Scientist: The site on this Rap1a immunity protein domain-containing protein from Rhodospirillales mixes greasy helical surface with acids, glutamines and arginine-rich loops. How does a nanobody cover the nonpolar part while accommodating the charges?

The target sequence is: MRMRPWAFAIVLCAIGVPRVSNAALTQDSFVLRNAGDLVDLCSADQSDPLYTAATNFCHGFLVGVVRVLQEEESAHKARQMFCIPEPMPTRNEGIAKFVQWAKANPGQMNQQATDAVAAALAQEYPCPRSSRERNR

The starting nanobody is: EVQLLESGGGLVQPGGSLRLSCAASGRNFTPLFQAWFRQAPGKERELVSEIRVNGSIDYADSVKGRFTISRDNSKNTLYLQMNSLKPEDTAVYYCNARTAGSLRLVSYWGQGTLVTVSS

Predicted structure:
Amino acid sequence: MRMRPWAFAIVLCAIGVPRVSNAALTQDSFVLRNAGDLVDLCSADQSDPLYTAATNFCHGFLVGVVRVLQEEESAHKARQMFCIPEPMPTRNEGIAKFVQWAKANPGQMNQQATDAVAAALAQEYPCPRSSRERNR
Amino acid sequence: EVQLLESGGGLVQPGGSLRLSCAASGRNFTPLFQAWFRQAPGKERELVSEIRVNGSIDYADSVKGRFTISRDNSKNTLYLQMNSLKPEDTAVYYCNARTAGSLRLVSYWGQGTLVTVSS
């Protein structure tokens, strides 16, 4: 039996409800081999010693992708692929929305983390459609 | 590099139907948006219909109920079923796809296929 705490200790143990959590984070989690690694950082358990690092890394990565794509749109006068609402999402709201997207899109976890974030932005933050939209 | 090739245009009588196809060729084509645009002589290019990566679809008001966009991801092909065609649907129809691979925004266009609706 794998009780932790032995909460169970005898069924009487100390006794927290066993936590269902992601695998513990390591420094390797920050290498970001794929989108799944980013989701692991974004979903970090509050008890993980790396929680603060993972959460701030996740938020910074999401914001970084938003900014680069917005600069790319501006530089090429391209049509917007996503529209961030006003008021802007908070850190926690942005992270939660990305994690929710990832849970709904498990087949996309082997792609590059930057590509996954771009797909999530386009899907979760749609722009109002205009009937006069042109080649921009 | 990705290339888009439209087919299925032609001459058709009012009330008729056509089905346009847009085959994508190239490595790892994973668009965030796929769309049909059209351009009638002397007019600006306009959006006809768009399908997003999540499957949500929009239509121009002038084609709602008559046109249906769809795609077959196994063939990397986008379709436009056009029913109840009218003379004002006469245009060159263009396939469009937009991607954001490696944080680059790329828009691909086909060469277009002509649709003529007349008696």
């Amino acid at each position: 039996m794998r009780m932790r705490p032995w909460a169970f200790a005898i069924v009487l143990c100390a006794i927290g409800v066993p936590r269902v959590s992601n695998a513990a984070l390591t420094q390797d989690s920050f290498v970001l081999r794929n989108a799944g690694d980013l989701v692991d950082l974004c979903s970090a358990d509050q008890s993980d010693p790396l929680y603060t690092a993972a959460t701030n890394f996740c938020h910074g990565f999401l914001v970084g992708v938003v900014r680069v794509l917005q600069e790319e749109e501006s530089a090429h006068k391209a049509r917007q692929m996503f529209c961030i609402p006003e008021p802007m999402p908070t850190r926690n709201e942005g992270i939660a929305k990305f994690v929710q997207w990832a849970k709904a899109n498990p087949g996309q976890m082997n792609q590059q983390a930057t590509d996954a974030v771009a797909a999530a932005l386009a899907q979760e933050y749609p722009c109002p459609r205009s009937s006069r939209e042109r080649n921009r | 590099e990705v290339q888009l090739l439209e087919s299925g245009g032609g001459l058709v009588q009012p009330g008729g139907s056509l089905r346009l196809s847009c085959a994508a060729s190239g490595r790892n084509f994973t668009p965030l948006f796929q769309a049909w645009f059209r351009q009638a002589p002397g007019k600006e290019r306009e959006l006809v219909s768009e399908i997003r990566v999540n499957g949500s679809i929009d239509y121009a008001d002038s084609v709602k109920g008559r046109f249906t966009i769809s795609r077959d991801n196994s063939k990397n092909t986008l379709y436009l079923q056009m029913n109840s065609l009218k003379p004002e649907d006469t245009a060159v129809y263009y396939c469009n796809a937009r991607t954001a691979g490696s944080l680059r925004l790329v828009s691909y266009w086909g060469q277009g296929t002509l649709v003529t609706v007349s008696s």

Colleague: We can follow that through substitutions in the binder, numbered sequentially along each chain rather than by an antibody scheme. All structures and outcomes here are computed predictions, untested by experiment.

Scientist: Take V53T+T99Y+S102N. V53 grazes target Q123, T99 grazes M81, and S102 makes a backbone hydrogen bond to D115. What's the effect on binding?

Colleague: Strongly negative, in the prediction. No reliable pose emerges, so no single substitution can be blamed.

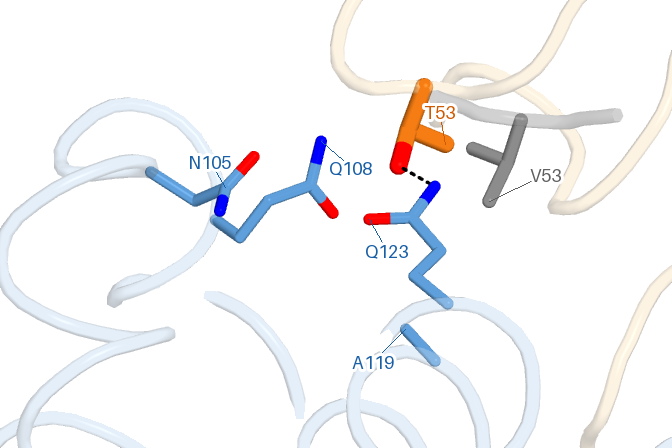
V53T near target Q108, A119 and Q123, with the old side chain gray, the new one orange and target residues blue. These views use one predicted model apiece and draw its polar contacts as dashes; the description keeps to bonds found in a majority of the models.

Scientist: N54 in CDR2 rests against target Q123. Which direction does binding move with N54H?

Colleague: Predicted binding falls steeply, and the pose becomes uncertain. The ring may fit poorly where the smaller amide sits.

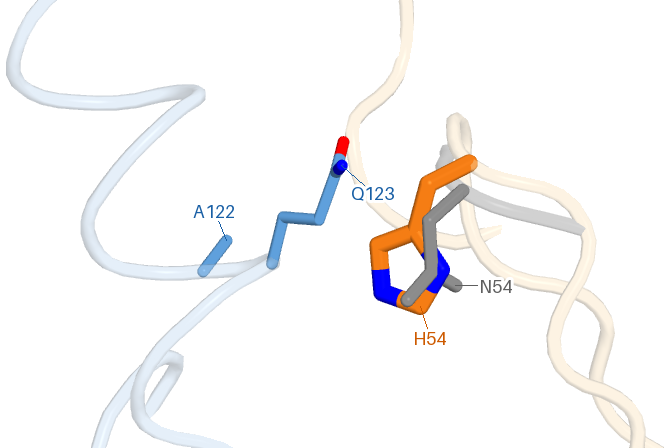
N54H laid onto the earlier pose, beside target A122 and Q123.

Scientist: F33 in CDR1 packs against target M81 and A122. Is F33L deleterious?

Colleague: Yes, it is predicted to be, and no dependable pose remains. Leucine is also hydrophobic, so the ring's size or flatness probably matters.

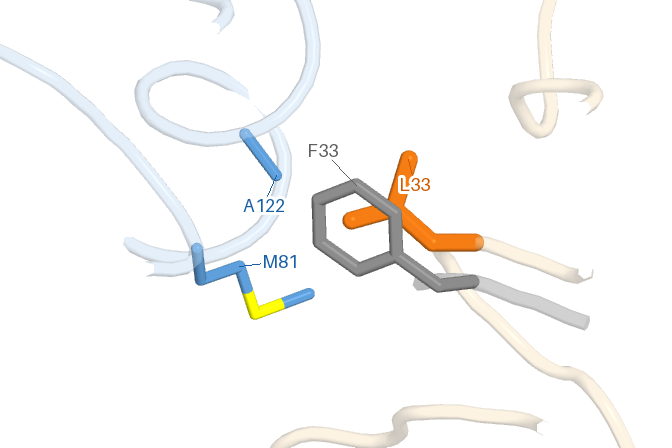
F33L with target M81 and A122.

Scientist: Could L32F+R98Q+S102V cost the binder some grip? L32 contacts target M81, A119 and A122, and S102 bonds to D115. R98 lies against R79 and hydrogen bonds to its backbone, despite their like charges.

Colleague: Yes, the modelled grip loosens greatly, with no settled pose. Phenylalanine might crowd L32's spot, but this variant cannot separate the causes.

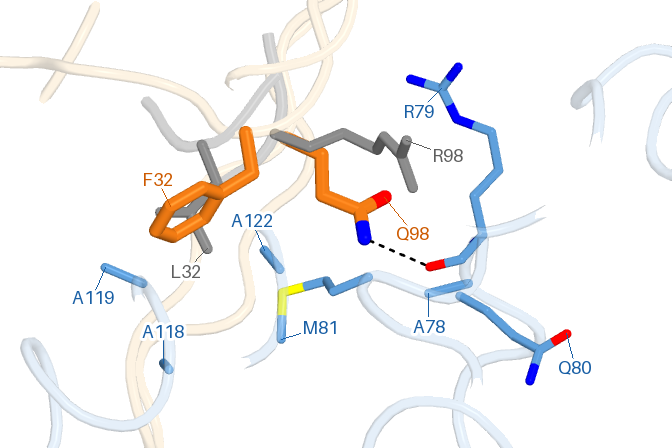
L32F+R98Q near target R79, M81, A119 and A122.

Scientist: What is the effect of R98Q alone, at that same contact with target R79?

Colleague: Neutral, as computed, so the starting design remains the baseline. Q98 keeps the bond to R79's backbone, and binder L105 gains a backbone hydrogen bond to target E72. The charge at 98 seems dispensable, which shifts suspicion for the previous loss toward L32F or S102V.

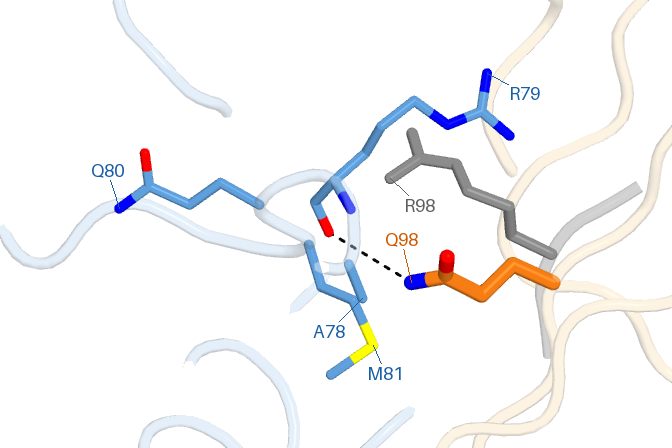
R98Q beside target R79, Q80 and M81.

Scientist: Which way does binding go with L32I+F33Y+E50T? L32 and F33 share target M81 and A122, while E50 in CDR2 forms a salt bridge with R79.

Colleague: Far downward in the model, with no trustworthy pose. Reshaping the hydrophobic pair or removing the acid could each be responsible.

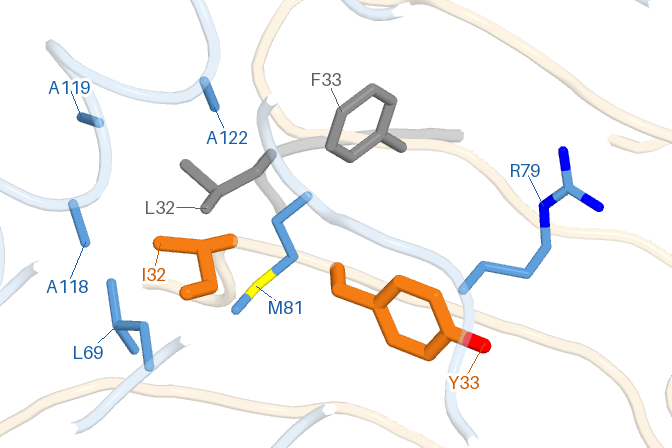
L32I+F33Y among target R79, M81, A119 and A122.

Scientist: Is D58R+Y59R+T99A harmful? D58 lies against target R129, Y59 just reaches it, and T99 brushes M81.

Colleague: Yes, severely so by prediction, and the binder's placement is unresolved. Adding arginines beside R129 plausibly causes repulsion, though T99A may contribute.

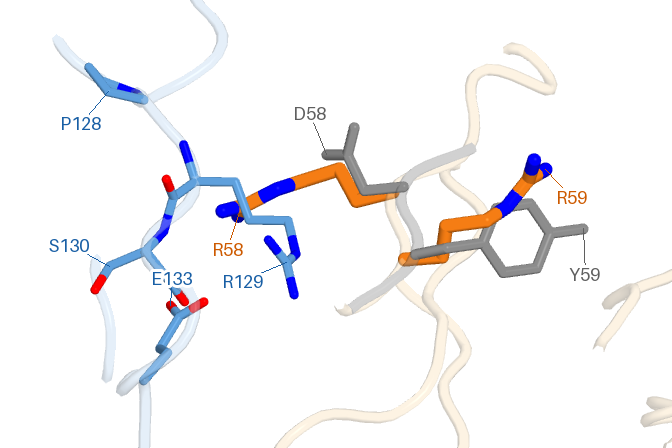
D58R+Y59R laid onto the earlier pose, near target R129 and E133.

Scientist: R52 in CDR2 only skims target P126 and C127. Could R52D loosen the grip?

Colleague: No, the predicted grip tightens greatly, and this becomes the baseline. D52 has no steady contact itself, but the pose shifts. Binder F33 gains target R79, A100 gains D115, and N54 hydrogen bonds to Q123's backbone. Meanwhile binder F37 loses R79, L103 loses L69 and L105 loses E72. The nearby target stretch is rich in arginine, so reversing the charge probably improves the overall electrostatic match.

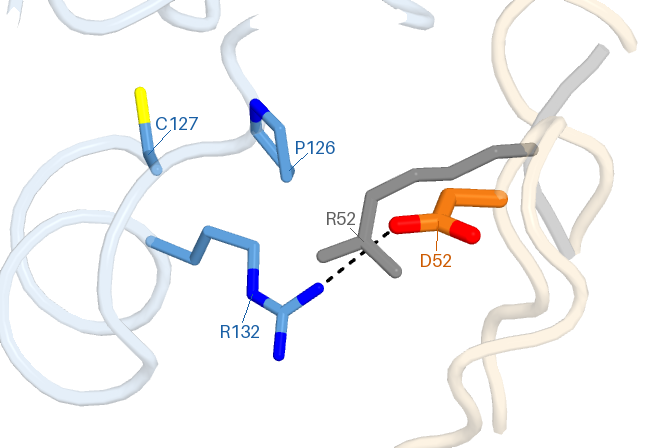
R52D near target P126, C127 and R132.

Scientist: On that baseline, L103 in CDR3 packs against target V68 and T114. What does L103Y do to binding?

Colleague: The expected effect is strongly negative, leaving no credible pose. This spot between helices may suit a compact aliphatic side chain better than a large ring with a hydroxyl.

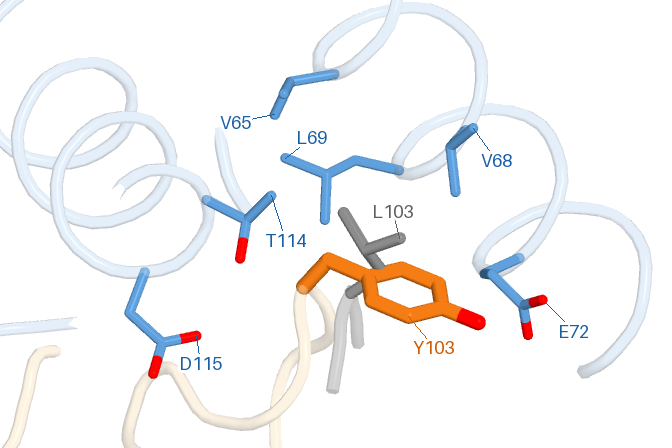
L103Y among target V65, V68, L69 and T114.

Scientist: Where does E50S+R98N+A100W take binding? E50 pairs with target R79, R98 sits near that same positive charge, and A100 touches D115.

Colleague: Downward, the prediction says. The pose shifts, W100 spreads over target L69, E72, E73, M81 and A118, and N98 meets M81. However, S50 loses the salt bridge, and binder L32 and L105 both come off M81. The tryptophan's added surface apparently doesn't repay those losses.

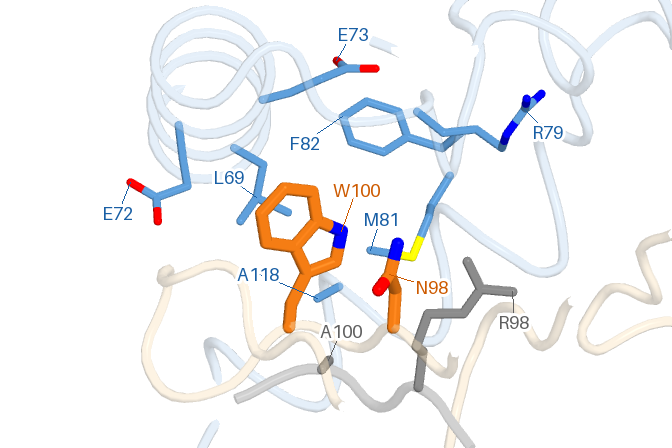
A100W+R98N near target L69, E72, R79 and M81.

Scientist: Is T30I+R98Q+G101R deleterious? T30 in CDR1 lightly touches target Q108 and Q111, R98 is still near R79, and G101 grazes D115.

Colleague: No, it is predicted to be advantageous and becomes the baseline. I30 packs against target Q108, Q111 and A119, Q98 hydrogen bonds to R79, and R101 only grazes D115. Binder L103 regains L69, although F33 loses M81. Fuller packing at 30 and less repulsion at 98 are plausible causes, but neither is isolated here, and R98Q alone is neutral on the starting design.

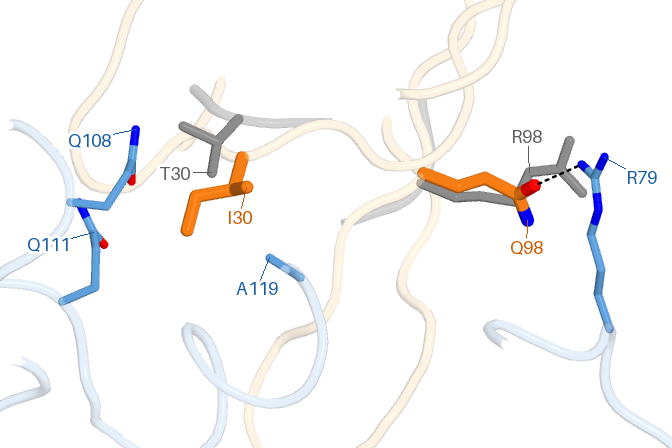
T30I+R98Q with target R79, Q108, Q111 and A119.

Scientist: Could S56D+R101Y+S102N cost some grip? S56 brushes target R129, R101 brushes D115, and S102 keeps its backbone bond to D115.

Colleague: No, the computed grip tightens, making this the baseline. N102 preserves that bond and adds a hydrogen bond to target Q112, while binder I30 reaches target W101. Y101 makes only glancing contact, and D56 nothing steady. The new bond may help, as may the more negative charge. Evidently S102N, also present in the earlier unfavorable V53T+T99Y+S102N, is acceptable in this setting.

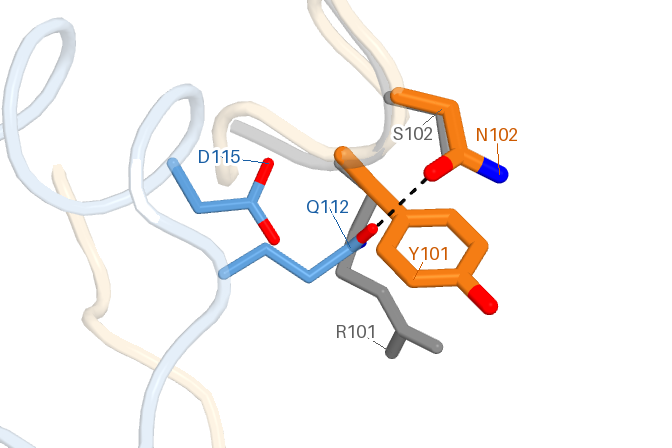
S102N+R101Y beside target Q112 and D115.

Scientist: What's the effect of N28S+F33L+D58T? N28 makes a backbone hydrogen bond to target Q111, F33 lies on R79, and D58 now forms a salt bridge with R129.

Colleague: Very negative, as modelled. S28 still bonds to Q111 and L33 contacts R79 and M81, but T58 gives up the salt bridge. Binder Q98 also loses its bond to R79. The missing acid is a likely cause, as is F33L, which is unfavorable alone.

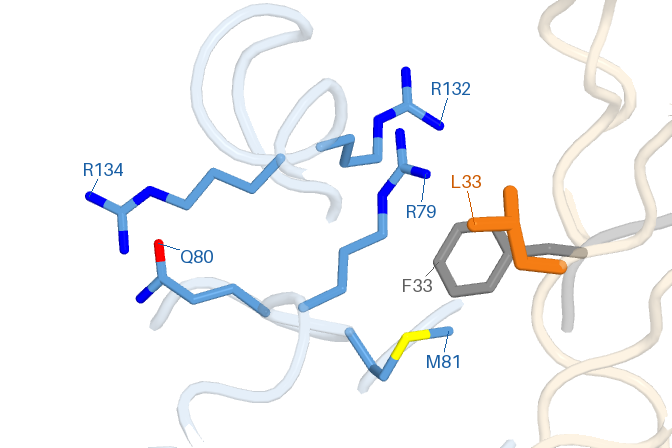
F33L near target R79, Q80 and M81.

Scientist: Which direction does binding take with E50N+L103K+L105E? E50 bridges target R79 and R136, L103 covers V68, L69 and T114, and L105 lies against R79 and M81.

Colleague: Sharply downward by prediction, without a convincing pose. Charges on nonpolar surface are costly to desolvate, which probably compounds the loss of E50's salt bridges.

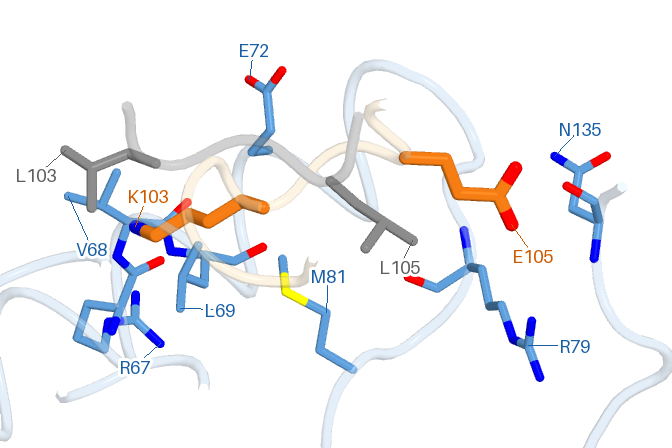
L103K+L105E laid onto the earlier pose, near target V68, L69, R79 and M81.

Scientist: Does N54V+A100M+Y101R hurt binding? N54 hydrogen bonds to target Q123's backbone. A100 skims M81, D115 and A118, and Y101 skims Q112 and D115.

Colleague: Yes, the predicted loss is large. M100 packs more fully and reaches target L69, and R101 grazes D115. V54 touches Q123 and P126, but its side chain cannot hydrogen bond. That may matter, as may binder I30 leaving target W101 and L32 leaving A122.

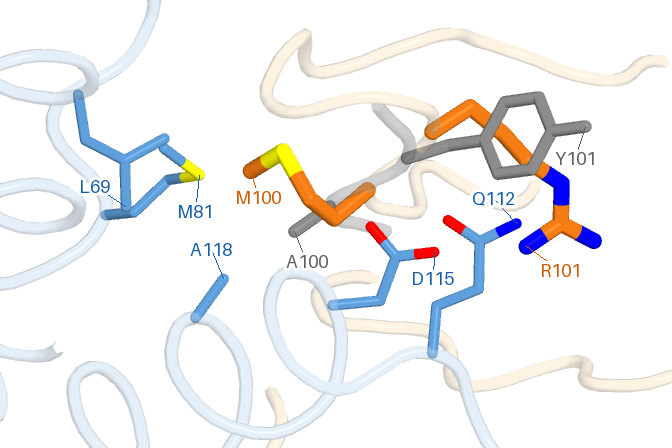
A100M+Y101R with target L69, M81, D115 and A118.

Scientist: Could E50Q+N102I+R104M weaken the hold? E50 pairs with target R79 and R136, N102 bonds to Q112 and D115, and R104 forms a salt bridge with E72.

Colleague: Yes, the modelled hold weakens greatly. Q50 hardly reaches R79, M104 hardly reaches E72, and I102 keeps only the backbone bond to D115. Glutamine is about glutamate's size, which suggests that charge counts at 50, though the other polar losses share the suspicion.

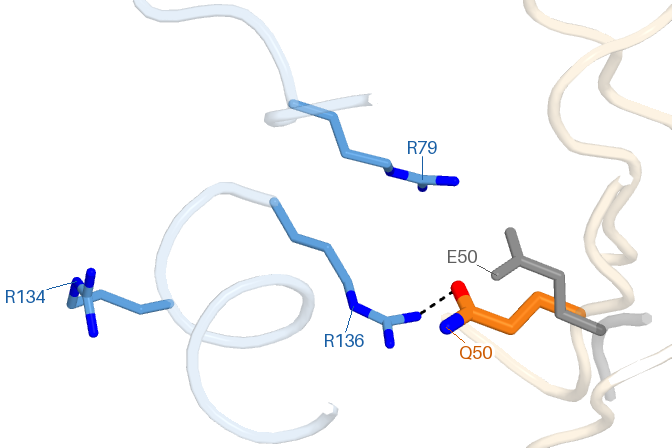
E50Q near target R79, R134 and R136.

Scientist: And the effect of I30V+N54L+D58E? I30 contacts target W101, Q108, Q111 and A119, N54 bonds to Q123's backbone, and D58 pairs with R129.

Colleague: Strongly negative in the prediction. V30 keeps only Q108 and A119, L54 packs against Q123 and P126 without the hydrogen bond, and E58 has no steady partner. Even I30V and D58E, conservative as they look, may spoil contacts that depend on reach.

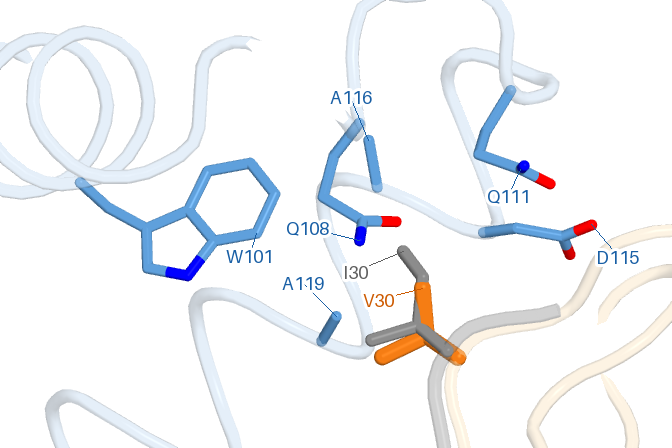
I30V among target W101, Q108, Q111 and A119.

Scientist: Which design is best overall?

Colleague: The baseline carrying T30I+R52D+S56D+R98Q+G101Y+S102N relative to the start. It is predicted to bind far better, with a confidently modelled interface.

Its sequence is: EVQLLESGGGLVQPGGSLRLSCAASGRNFIPLFQAWFRQAPGKERELVSEIDVNGDIDYADSVKGRFTISRDNSKNTLYLQMNSLKPEDTAVYYCNAQTAYNLRLVSYWGQGTLVTVSS

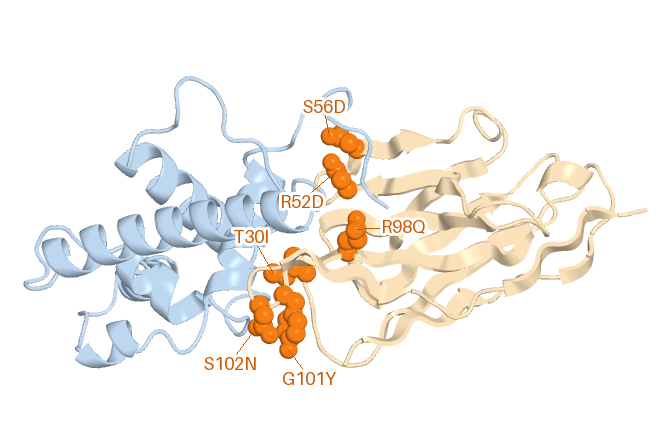
The whole final complex, with the target pale blue, the binder pale orange and side chains that differ from the start as orange spheres.

Scientist: So what does this target want from a binder?

Colleague: The predictions favor well-fitted hydrophobic side chains surrounded by matched polar ones. Binder I30 and L32 cover the surface around target A119, L103 sits on V68, L69 and T114, and F33 and L105 lie against the R79 loop.

They also favor an acidic CDR2, with binder E50 facing target R79 and R136, D58 facing R129, and aspartate replacing arginine at 52, the clearest single gain. Binder R104 supplies the opposite charge for target E72. The amides of binder N54, Q98 and N102 suit hydrogen bonding to target Q123, R79 and Q112, respectively.

The predictions argue against histidine at binder position 54, leucine at 33 and tyrosine at 103, each unfavorable alone. Less certainly, since the substitutions come in groups, they discourage adding positive charge to CDR2, removing its acids, charging the CDR3 leucines, or enlarging A100 just to add contact.